The surface covered by this binder runs across strands, loops and helices of an mRNA interferase from a Deltaproteobacteria bacterium, and it mixes aromatic and aliphatic side chains with polar and charged ones. The binder is an antibody Fv. Its structures and all effects on binding come from a model's predictions, and none has been measured.

Target sequence: MVIRRGQIWWVDFADRGGSEPGYRHPALVLQRDEVNASRIATVVVCVLTSNRALARAPGNTLLPRRATRLARDCVANASQLATVNKDDLDQLIATLPRDLLAKVSRGVGWFLQLES

Starting binder: VH: QVQLVQSGAEVKKPGSSVKVSCKASGGDIDDLILGWVRQAPGQGLEWVGSVDPSMDIINYARKFQGRVTITADKSSNIAYMELTSLRFEDTAVYYCARIVLTISPENPFDYSETMAVWGQGTTVTVSS VL: QSALTQPPSASGSPGQSVTISCTGTYNGFVNLNGVSWYQQHAGKVPKLMIFEVSKRPSGVPDRFSGSKSGNTASLTVSGLQAEDEADYYCSSSRNLFHVFVFGGGTKLTVL

Structure prediction before any mutation:
């Protein structure tokens, strides 16, 4: 499977201890492709939520449904960045257009204080 | 404003299945996130699973995976929870509940999901 | 067993304060920053009393308060009244994943 930055996947957020429920949720790949192509076992993703009110939070980006091919508009939630195993990426949903990916990246950069 | 009305009590035999309905009124089911919670007699609350029909997100508690199916029918405005291979310990009241996100007006990073609106419950008795 | 641990019972006399604890047993999933509390009278449906550790929905009296210290959340019922006799459940969720866990419940008795 080929994982690329800007792809939206169904991700299996598996229970780390085996006693908690597993859950499946859409997320956007933010990790650089040079790293995605390597033998590293993990990938950094940004969780997408249907709660459009969260678009008002600084660093968050509203994503129209046409761009994500999800049933509703959603929000890339900069406060929900996660490291998951590459094997936890279950199903590719779509690839985000470059202009929206740049906007998400800028918002995450602000959230992490990476911008100058 | 949103109300959840569940189907009536059911008596089932071990090994059979039950399908509990939850009809939404005062809102479109596509705009609702619903959770299912059960409570065995004299016991506590137990999350069974949840559905977000708008994004086709369905999650189940590990204990019920393989035996439970949660669906939402947009045309009838009804959500369903079906539990198969019933056992005596599946005797419980089954609730549907609306999951809502609350965001602090003072801080947009302070938010949580809660079960704010509950159906009246459906008693399922598994008896031979 | 539940990832959230509550005492099975608590009691107090009218006018006193009672505190019910909720302790997380696994730090990775159960983050007590978003703990909610539900009240359930016998034969009734649960009612949300506290969300986000300490916030009250409209219509919940201010004698119900919530707090957190370390990995333990607490519900305090001050000015205890007879109608406060009920079961109380703490709950946590993995926010925006719609996944919930409930504590085992605490039966509050008013003496």
């Amino acid at each position: 499977m080929v994982i690329r930055r800007g792809q939206i996947w169904w991700v299996d957020f598996a229970d780390r201890g085996g006693s908690e429920p597993g859950y499946r949720h859409p997320a956007l790949v933010l990790q650089r492709d040079e790293v995605n192509a390597s033998r590293i076992a993990t990938v950094v993703v940004c969780v997408l939520t249907s709660n459009r009110a969260l678009a008002r939070a600084p660093g968050n980006t509203l994503l129209p449904r046409r761009a994500t091919r999800l049933a509703r508009d959603c929000v890339a939630n900069a406060s929900q960045l996660a490291t998951v195993n590459k094997d936890d990426l279950d199903q590719l949903i779509a690839t985000l257009p470059r202009d929206l990916l740049a906007k998400v990246s800028r918002g995450v950069g602000w959230f992490l204080q990476l911008e100058s | 404003q949103v109300q959840l009305v569940q189907s009536g009590a059911e008596v089932k035999k071990p090994g059979s299945s039950v399908k509990v309905s939850c009809k939404a009124s005062g809102g479109d089911i596509d705009d609702l996130i619903l959770g299912w919670v059960r409570q065995a007699p004299g016991q506590g609350l137990e999350w069974v699973g949840s559905v977000d029909p708008s994004m086709d997100i369905i999650n189940y508690a590990r204990k019920f995976q393989g035996r439970v199916t949660i669906t939402a029918d947009k045309s009838s405005n009804i959500a369903y929870m079906e539990l198969t291979s019933l056992r005596f310990e599946d005797t419980a009241v089954y609730y549907c509940a609306r999951i809502v996100l609350t965001i602090s007006p003072e801080n947009p990073f302070d938010y949580s999901e809660t079960m704010a609106v509950w159906g009246q419950g459906t008693t399922v008795t598994v008896s031979s | 067993q539940s990832a959230l641990t509550q005492p099975p019972s608590a009691s107090g006399s009218p006018g006193q304060s009672v505190t019910i604890s909720c302790t997380g047993t696994y730090n990775g999933f159960v983050n007590l920053n978003g703990v909610s509390w539900y009240q359930q009278h016998a034969g009734k449906v649960p009612k949300l009393m506290i969300f986000e550790v300490s916030k009250r929905p409209s219509g919940v009296p201010d004698r119900f308060s919530g707090s957190k210290s370390g990995n333990t959340a607490s519900l305090t019922v001050s000015g205890l009244q007879a109608e406060d006799e009920a079961d109380y459940y703490c709950s946590s969720s993995r926010n925006l994943f719609h996944v919930f866990v409930f504590g085992g419940g605490t039966k509050l008795t008013v003496l």

Binder residues are marked heavy or light, and numbering runs sequentially along each chain, with no antibody scheme applied. Each variant is built on the running best and compared with it, beginning with the starting design.

Were the binder to take on heavy I57P/F109V, the predicted result would be a large loss of binding. Heavy Ile57 in CDR-H2 rests on target Trp10 and Pro26, while heavy Phe109 in CDR-H3 lies against target Pro58, Trp110 and Phe111. The variant cannot be placed reliably on the target. Proline may distort one loop and valine may leave a gap beside the other, but this pair cannot apportion the blame. Both are dropped.

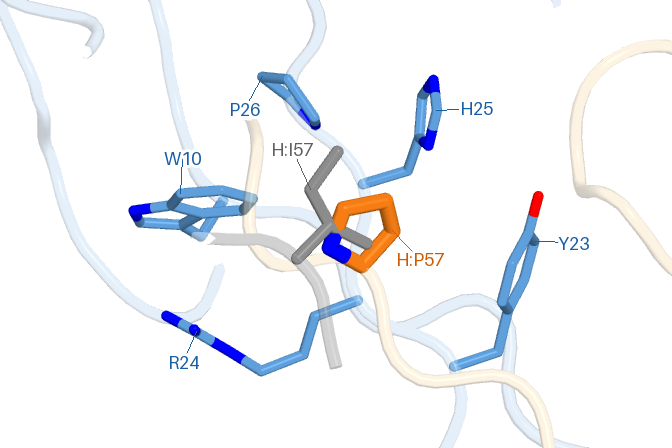
Heavy I57P near target Trp10, His25 and Pro26, with the old side chain in gray, the new one in orange and target residues in blue. The close-ups each come from a single predicted structure, whose polar contacts are dashed; the text counts only contacts that most of the models share.

Heavy L101Y is expected to improve binding. The leucine, in CDR-H3, touches target Asn51 and Leu54. Tyrosine gives up Leu54, keeps Asn51, and both leans on and hydrogen-bonds to target Ser50. A ring tipped with a hydroxyl plausibly suits this polar loop better than a plain hydrocarbon. CDR-H2 also engages further: heavy Ser54 forms a backbone hydrogen bond with target Arg72, and heavy Met55 reaches target Leu48 and Thr49. This variant becomes the running best.

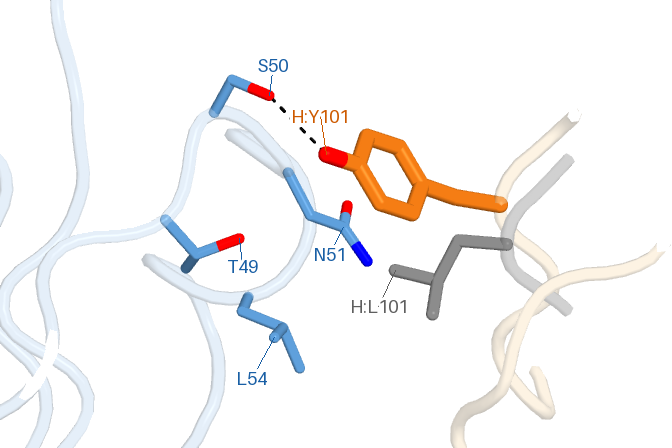
Heavy L101Y beside target Ser50, Asn51 and Leu54.

Consider heavy N107S: it sharply weakens predicted affinity for the target. Heavy Asn107 in CDR-H3 has no lasting contact with the target, and the serine variant yields no trustworthy pose, so contacts do not explain the loss. The asparagine may help shape the loop that presents heavy Pro108 and Phe109. It stays.

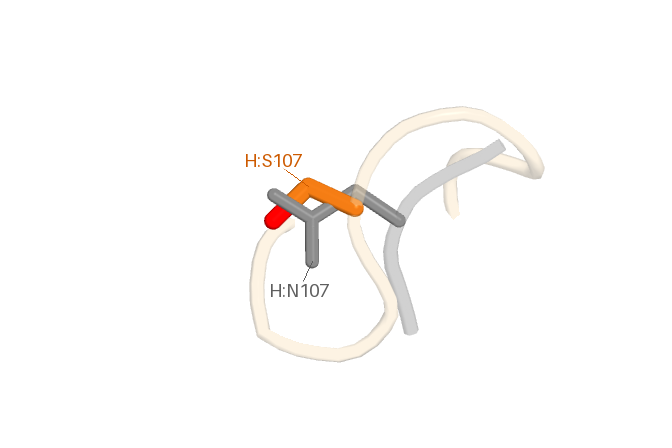
Heavy N107S, with no target residue near enough to draw.

Light F29V leaves the Fv, by prediction, about as good a binder as before. In the running best this CDR-L1 phenylalanine only grazes target Arg16, and valine does the same. The ring seems to contribute little at this edge of the interface. The substitution is not carried forward.

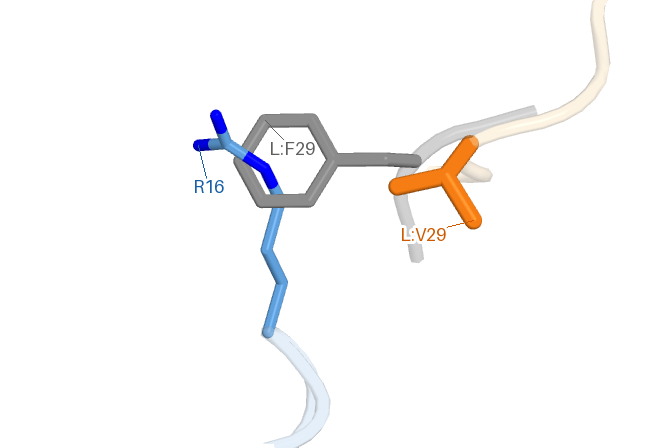
Light F29V next to target Arg16.

With heavy F109V alone, modelled affinity falls steeply. The phenylalanine sits against target Pro58 and Phe111 in the running best, whereas the valine variant finds no dependable placement. A short, branched side chain probably cannot reach across this hydrophobic patch. This substitution could therefore account for the earlier loss with heavy I57P/F109V, leaving the proline's own effect unknown. Heavy Phe109 is retained.

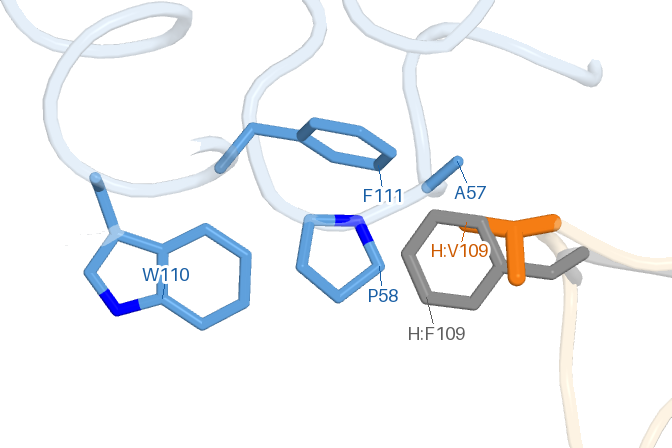
Heavy F109V with target Pro58, Trp110 and Phe111.

Once heavy N59Q/light N31G is introduced, the binder is predicted to hold the target more tightly. In CDR-H2, heavy Gln59 lies on target Tyr23 and hydrogen-bonds to the backbone of target Arg24, just as the asparagine does. Light position 31, in CDR-L1, makes no persistent contact either way. Elsewhere, light Leu96 gains contact with target Thr49, and light Arg94 loses a salt bridge to target Asp15. A longer amide or a more flexible loop might ease the fit, but neither substitution can be credited alone. Both enter the running best.

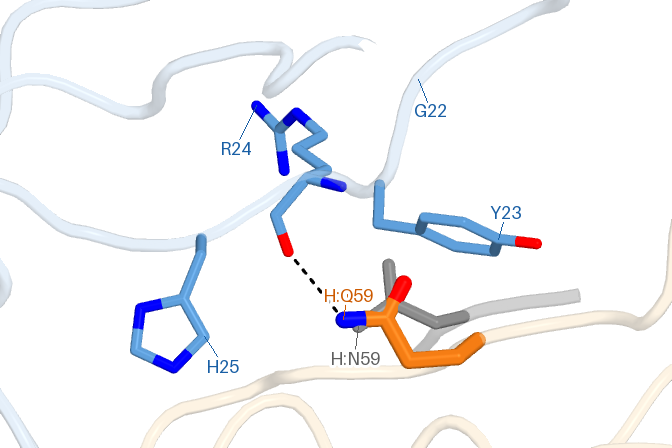
Heavy N59Q alongside target Tyr23, Arg24 and His25.

Were light L32E added, the expected result would be little change in binding. Neither leucine nor glutamate at this CDR-L1 position engages the target steadily, which may be why a new charge is tolerated. Heavy Met55 picks up target Cys74 without evident benefit, and the running best stands.

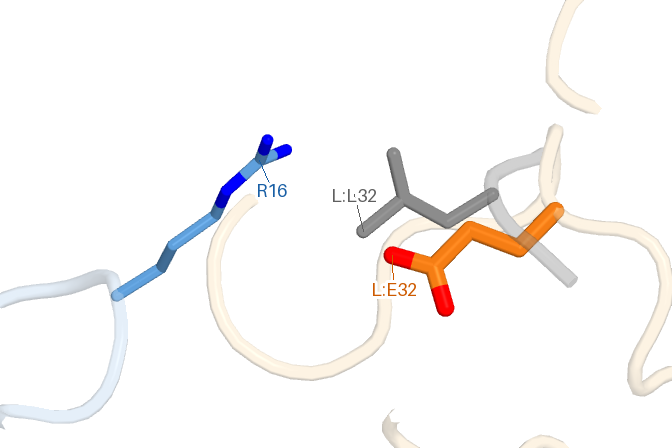
Light L32E in the vicinity of target Arg16.

Heavy S54Y/Q59D is expected to weaken binding severely. In the running best, heavy Ser54 nestles against target Arg72 and shares a backbone hydrogen bond with target Ala71, while heavy Gln59 meets target Tyr23 and Arg24. The variant's pose is too uncertain to read. Tyrosine may crowd the serine's site, and aspartate, shorter and charged, cannot donate a hydrogen bond as an amide does. Either could be responsible, and neither is kept.

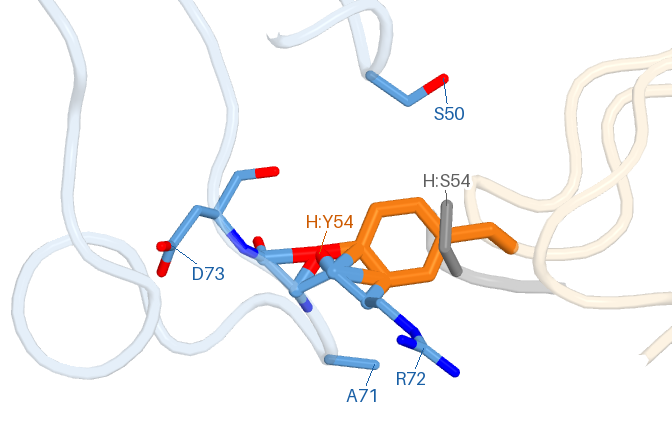
Heavy S54Y near target Ser50, Ala71 and Arg72.

Consider heavy I33L: it leaves computed affinity about as it is. Both isomers merely brush target Ser50 from CDR-H1, so moving the branch point presumably matters little. A contact between heavy Arg62 and target Glu20 disappears at no clear cost. The isoleucine remains.

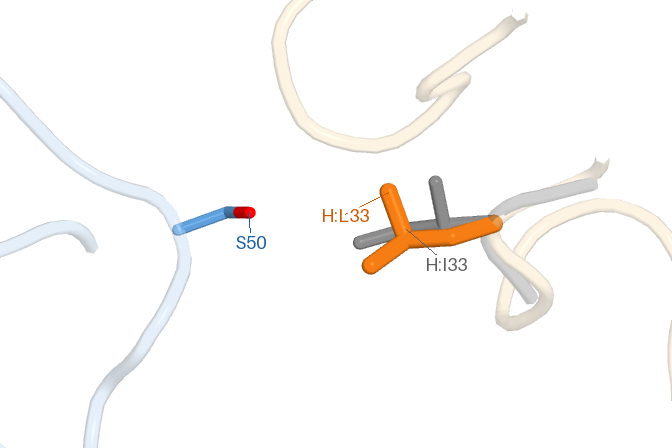
Heavy I33L beside target Ser50.

Light G28Y leaves the Fv a weaker binder in the prediction. The glycine in CDR-L1 has no regular contact with the target, and the tyrosine only skims target Tyr23, so the contacts offer little explanation. Glycine may permit a backbone shape that a bulky residue disfavors. The variant is set aside.

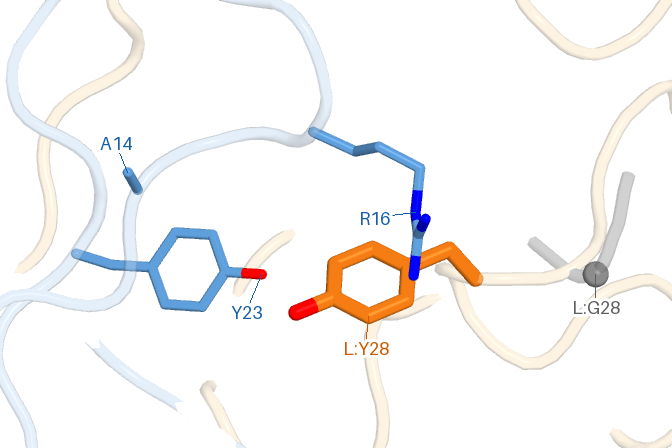
Light G28Y near target Ala14, Arg16 and Tyr23, with the old binder laid onto the new pose.

In the event of light F97V, predicted affinity decreases greatly. From CDR-L3, light Phe97 fits against target Phe13, His25 and Val47, all on strands. Valine keeps His25 and touches target Tyr23, but loses Phe13 and Val47. The ring's reach appears necessary to cover this largely nonpolar patch, and new contacts from light Arg94 and Leu96 do not compensate. The phenylalanine stays.

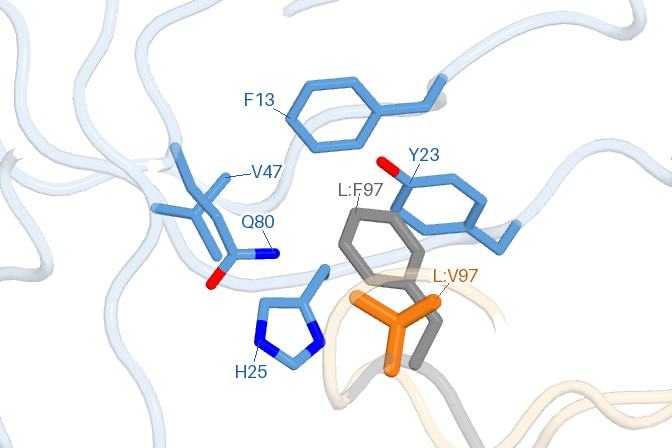
Light F97V among target Phe13, Tyr23, His25 and Val47.

Once heavy Y111V is made, the modelled binder holds the target far more loosely. Heavy Tyr111 in CDR-H3 rests on target Leu54 and hydrogen-bonds to target Asn77 and Ser79. Valine preserves only the Leu54 contact. Packing of heavy Tyr101 on target Ser50 and of light Leu96 on target Thr49 also goes. Ring and hydroxyl are removed together, so this variant cannot separate their roles. It is discarded.

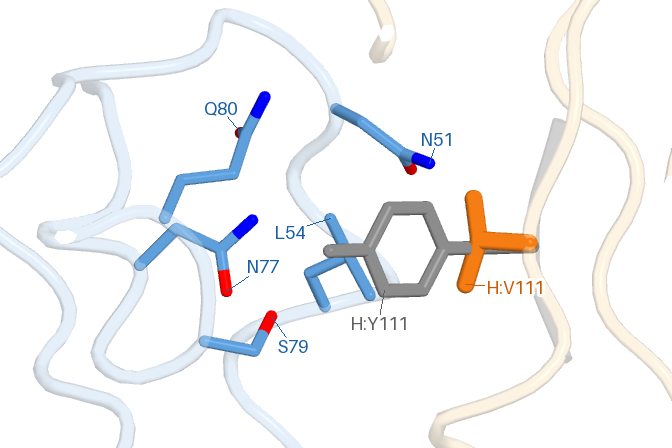
Heavy Y111V with target Leu54, Asn77 and Ser79.

Were the binder to take on heavy Y101L/light L96I, the predicted result would be a loss of binding. Heavy Leu101 returns to target Asn51 and Leu54 and forfeits the hydrogen bond to target Ser50. In CDR-L3, light Leu96 touches only target Thr49, whereas isoleucine adds target Val47, Asn77 and Gln80. Touching more residues is thus no guarantee of a better design. The reversion is the likelier cause, given the earlier gain from tyrosine, but the isoleucine is not tested alone. Neither is adopted.

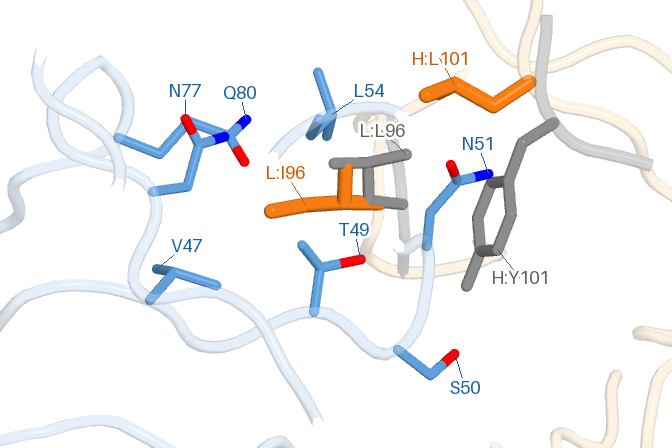
Light L96I and heavy Y101L with target Val47, Thr49, Ser50, Asn51 and Gln80.

Heavy D31G is expected to weaken binding. The aspartate in CDR-H1 forms a salt bridge with target Arg72, which glycine scarcely touches. Heavy Asp30 and Ser54 gain hydrogen bonds to that arginine, while heavy Met55 trades target Pro26, Leu48 and Thr49 for Leu70. The lost charge pairing, perhaps with a looser loop, is a reasonable explanation. The running best keeps its aspartate.

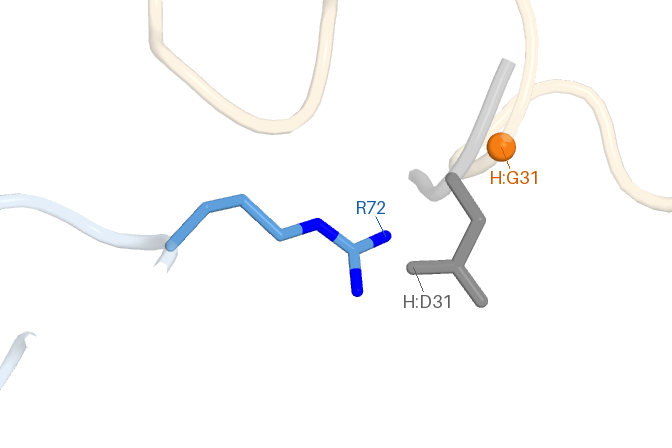
Heavy D31G next to target Arg72.

Consider heavy A116D: it improves predicted affinity for the target. Neither alanine nor aspartate, at the base of CDR-H3, makes a sustained target contact, so the effect is probably indirect. Heavy Asp30 and Ser54 gain hydrogen bonds to target Arg72, and heavy Met55 exchanges target Pro26 for Leu70, while heavy Asp52 loses its hydrogen bond to target Ser50. The same gains accompany the unfavorable heavy D31G, so they cannot alone explain the outcome. This variant becomes the running best.

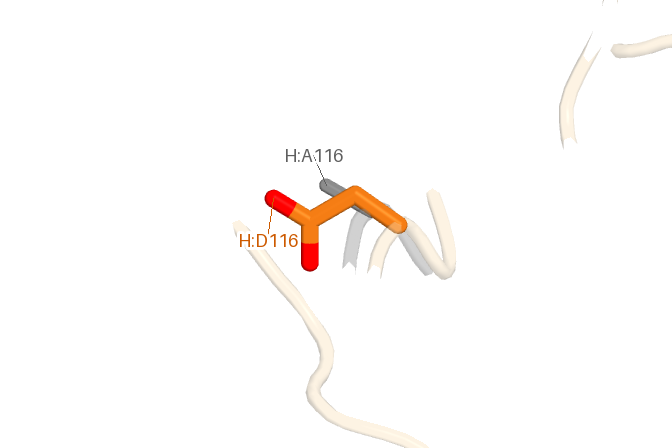
Heavy A116D, with no target residue close enough to show.

Heavy Y111F leaves the Fv a weaker binder by computation. Phenylalanine still lies on target Leu54 but lacks the hydroxyl for hydrogen bonding to target Asn77 and Ser79, which suggests that these bonds matter. The larger loss with valine, although on an earlier running best, suggests that the ring contributes too. The tyrosine is retained.

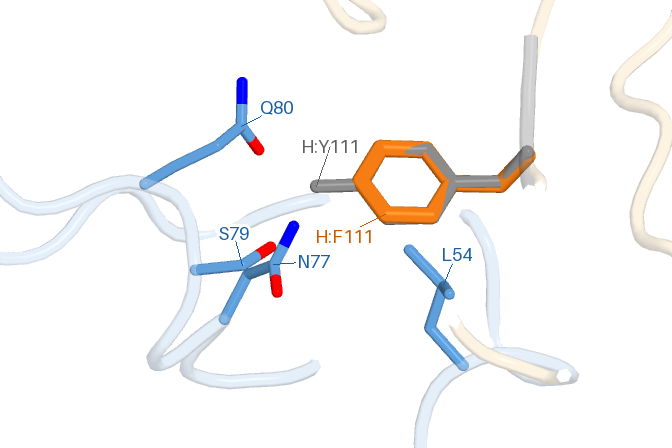
Heavy Y111F beside target Leu54, Asn77 and Ser79.

The best design overall carries heavy N59Q/L101Y/A116D and light N31G. It is predicted to bind far better than the start, and its interface is modelled with confidence.

Final binder: VH: QVQLVQSGAEVKKPGSSVKVSCKASGGDIDDLILGWVRQAPGQGLEWVGSVDPSMDIIQYARKFQGRVTITADKSSNIAYMELTSLRFEDTAVYYCARIVYTISPENPFDYSETMDVWGQGTTVTVSS VL: QSALTQPPSASGSPGQSVTISCTGTYNGFVGLNGVSWYQQHAGKVPKLMIFEVSKRPSGVPDRFSGSKSGNTASLTVSGLQAEDEADYYCSSSRNLFHVFVFGGGTKLTVL

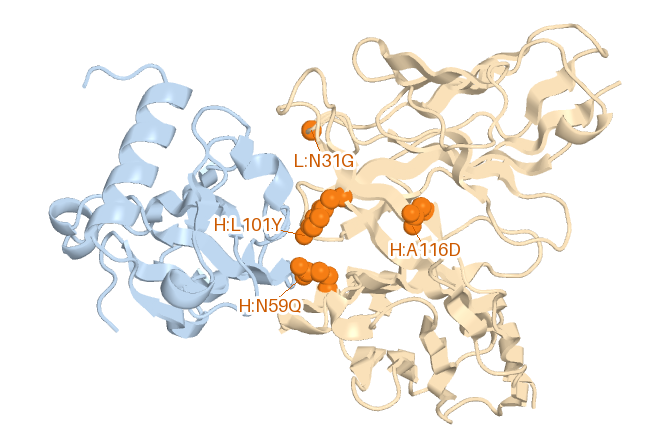
The whole final complex, with the target in pale blue, the binder in pale orange and side chains that differ from the start as orange spheres.

Against this target, the predictions favor aromatic side chains matched to their surroundings. Phenylalanine suits the hydrophobic patches, at heavy 109 against target Pro58 and Phe111, and at light 97 against target Phe13, His25 and Val47. Tyrosine suits sites with polar partners, at heavy 101 for target Ser50 and at heavy 111 for target Asn77 and Ser79.

Around these anchors, the favored design has a small polar residue at heavy 54, a hydrophobic one at heavy 57 and an amide at heavy 59, though each is varied only in a pair. Aspartate is preferred over glycine at heavy 31, even though its salt bridge is not among the final contacts, and over alanine at heavy 116. The predictions argue against shrinking the aromatic anchors or removing the hydroxyl of heavy Tyr111. They also warn against assuming that a residue without contacts is free to change: light Leu32 tolerates glutamate, but heavy Asn107 and light Gly28 are both preferred to the replacements tried.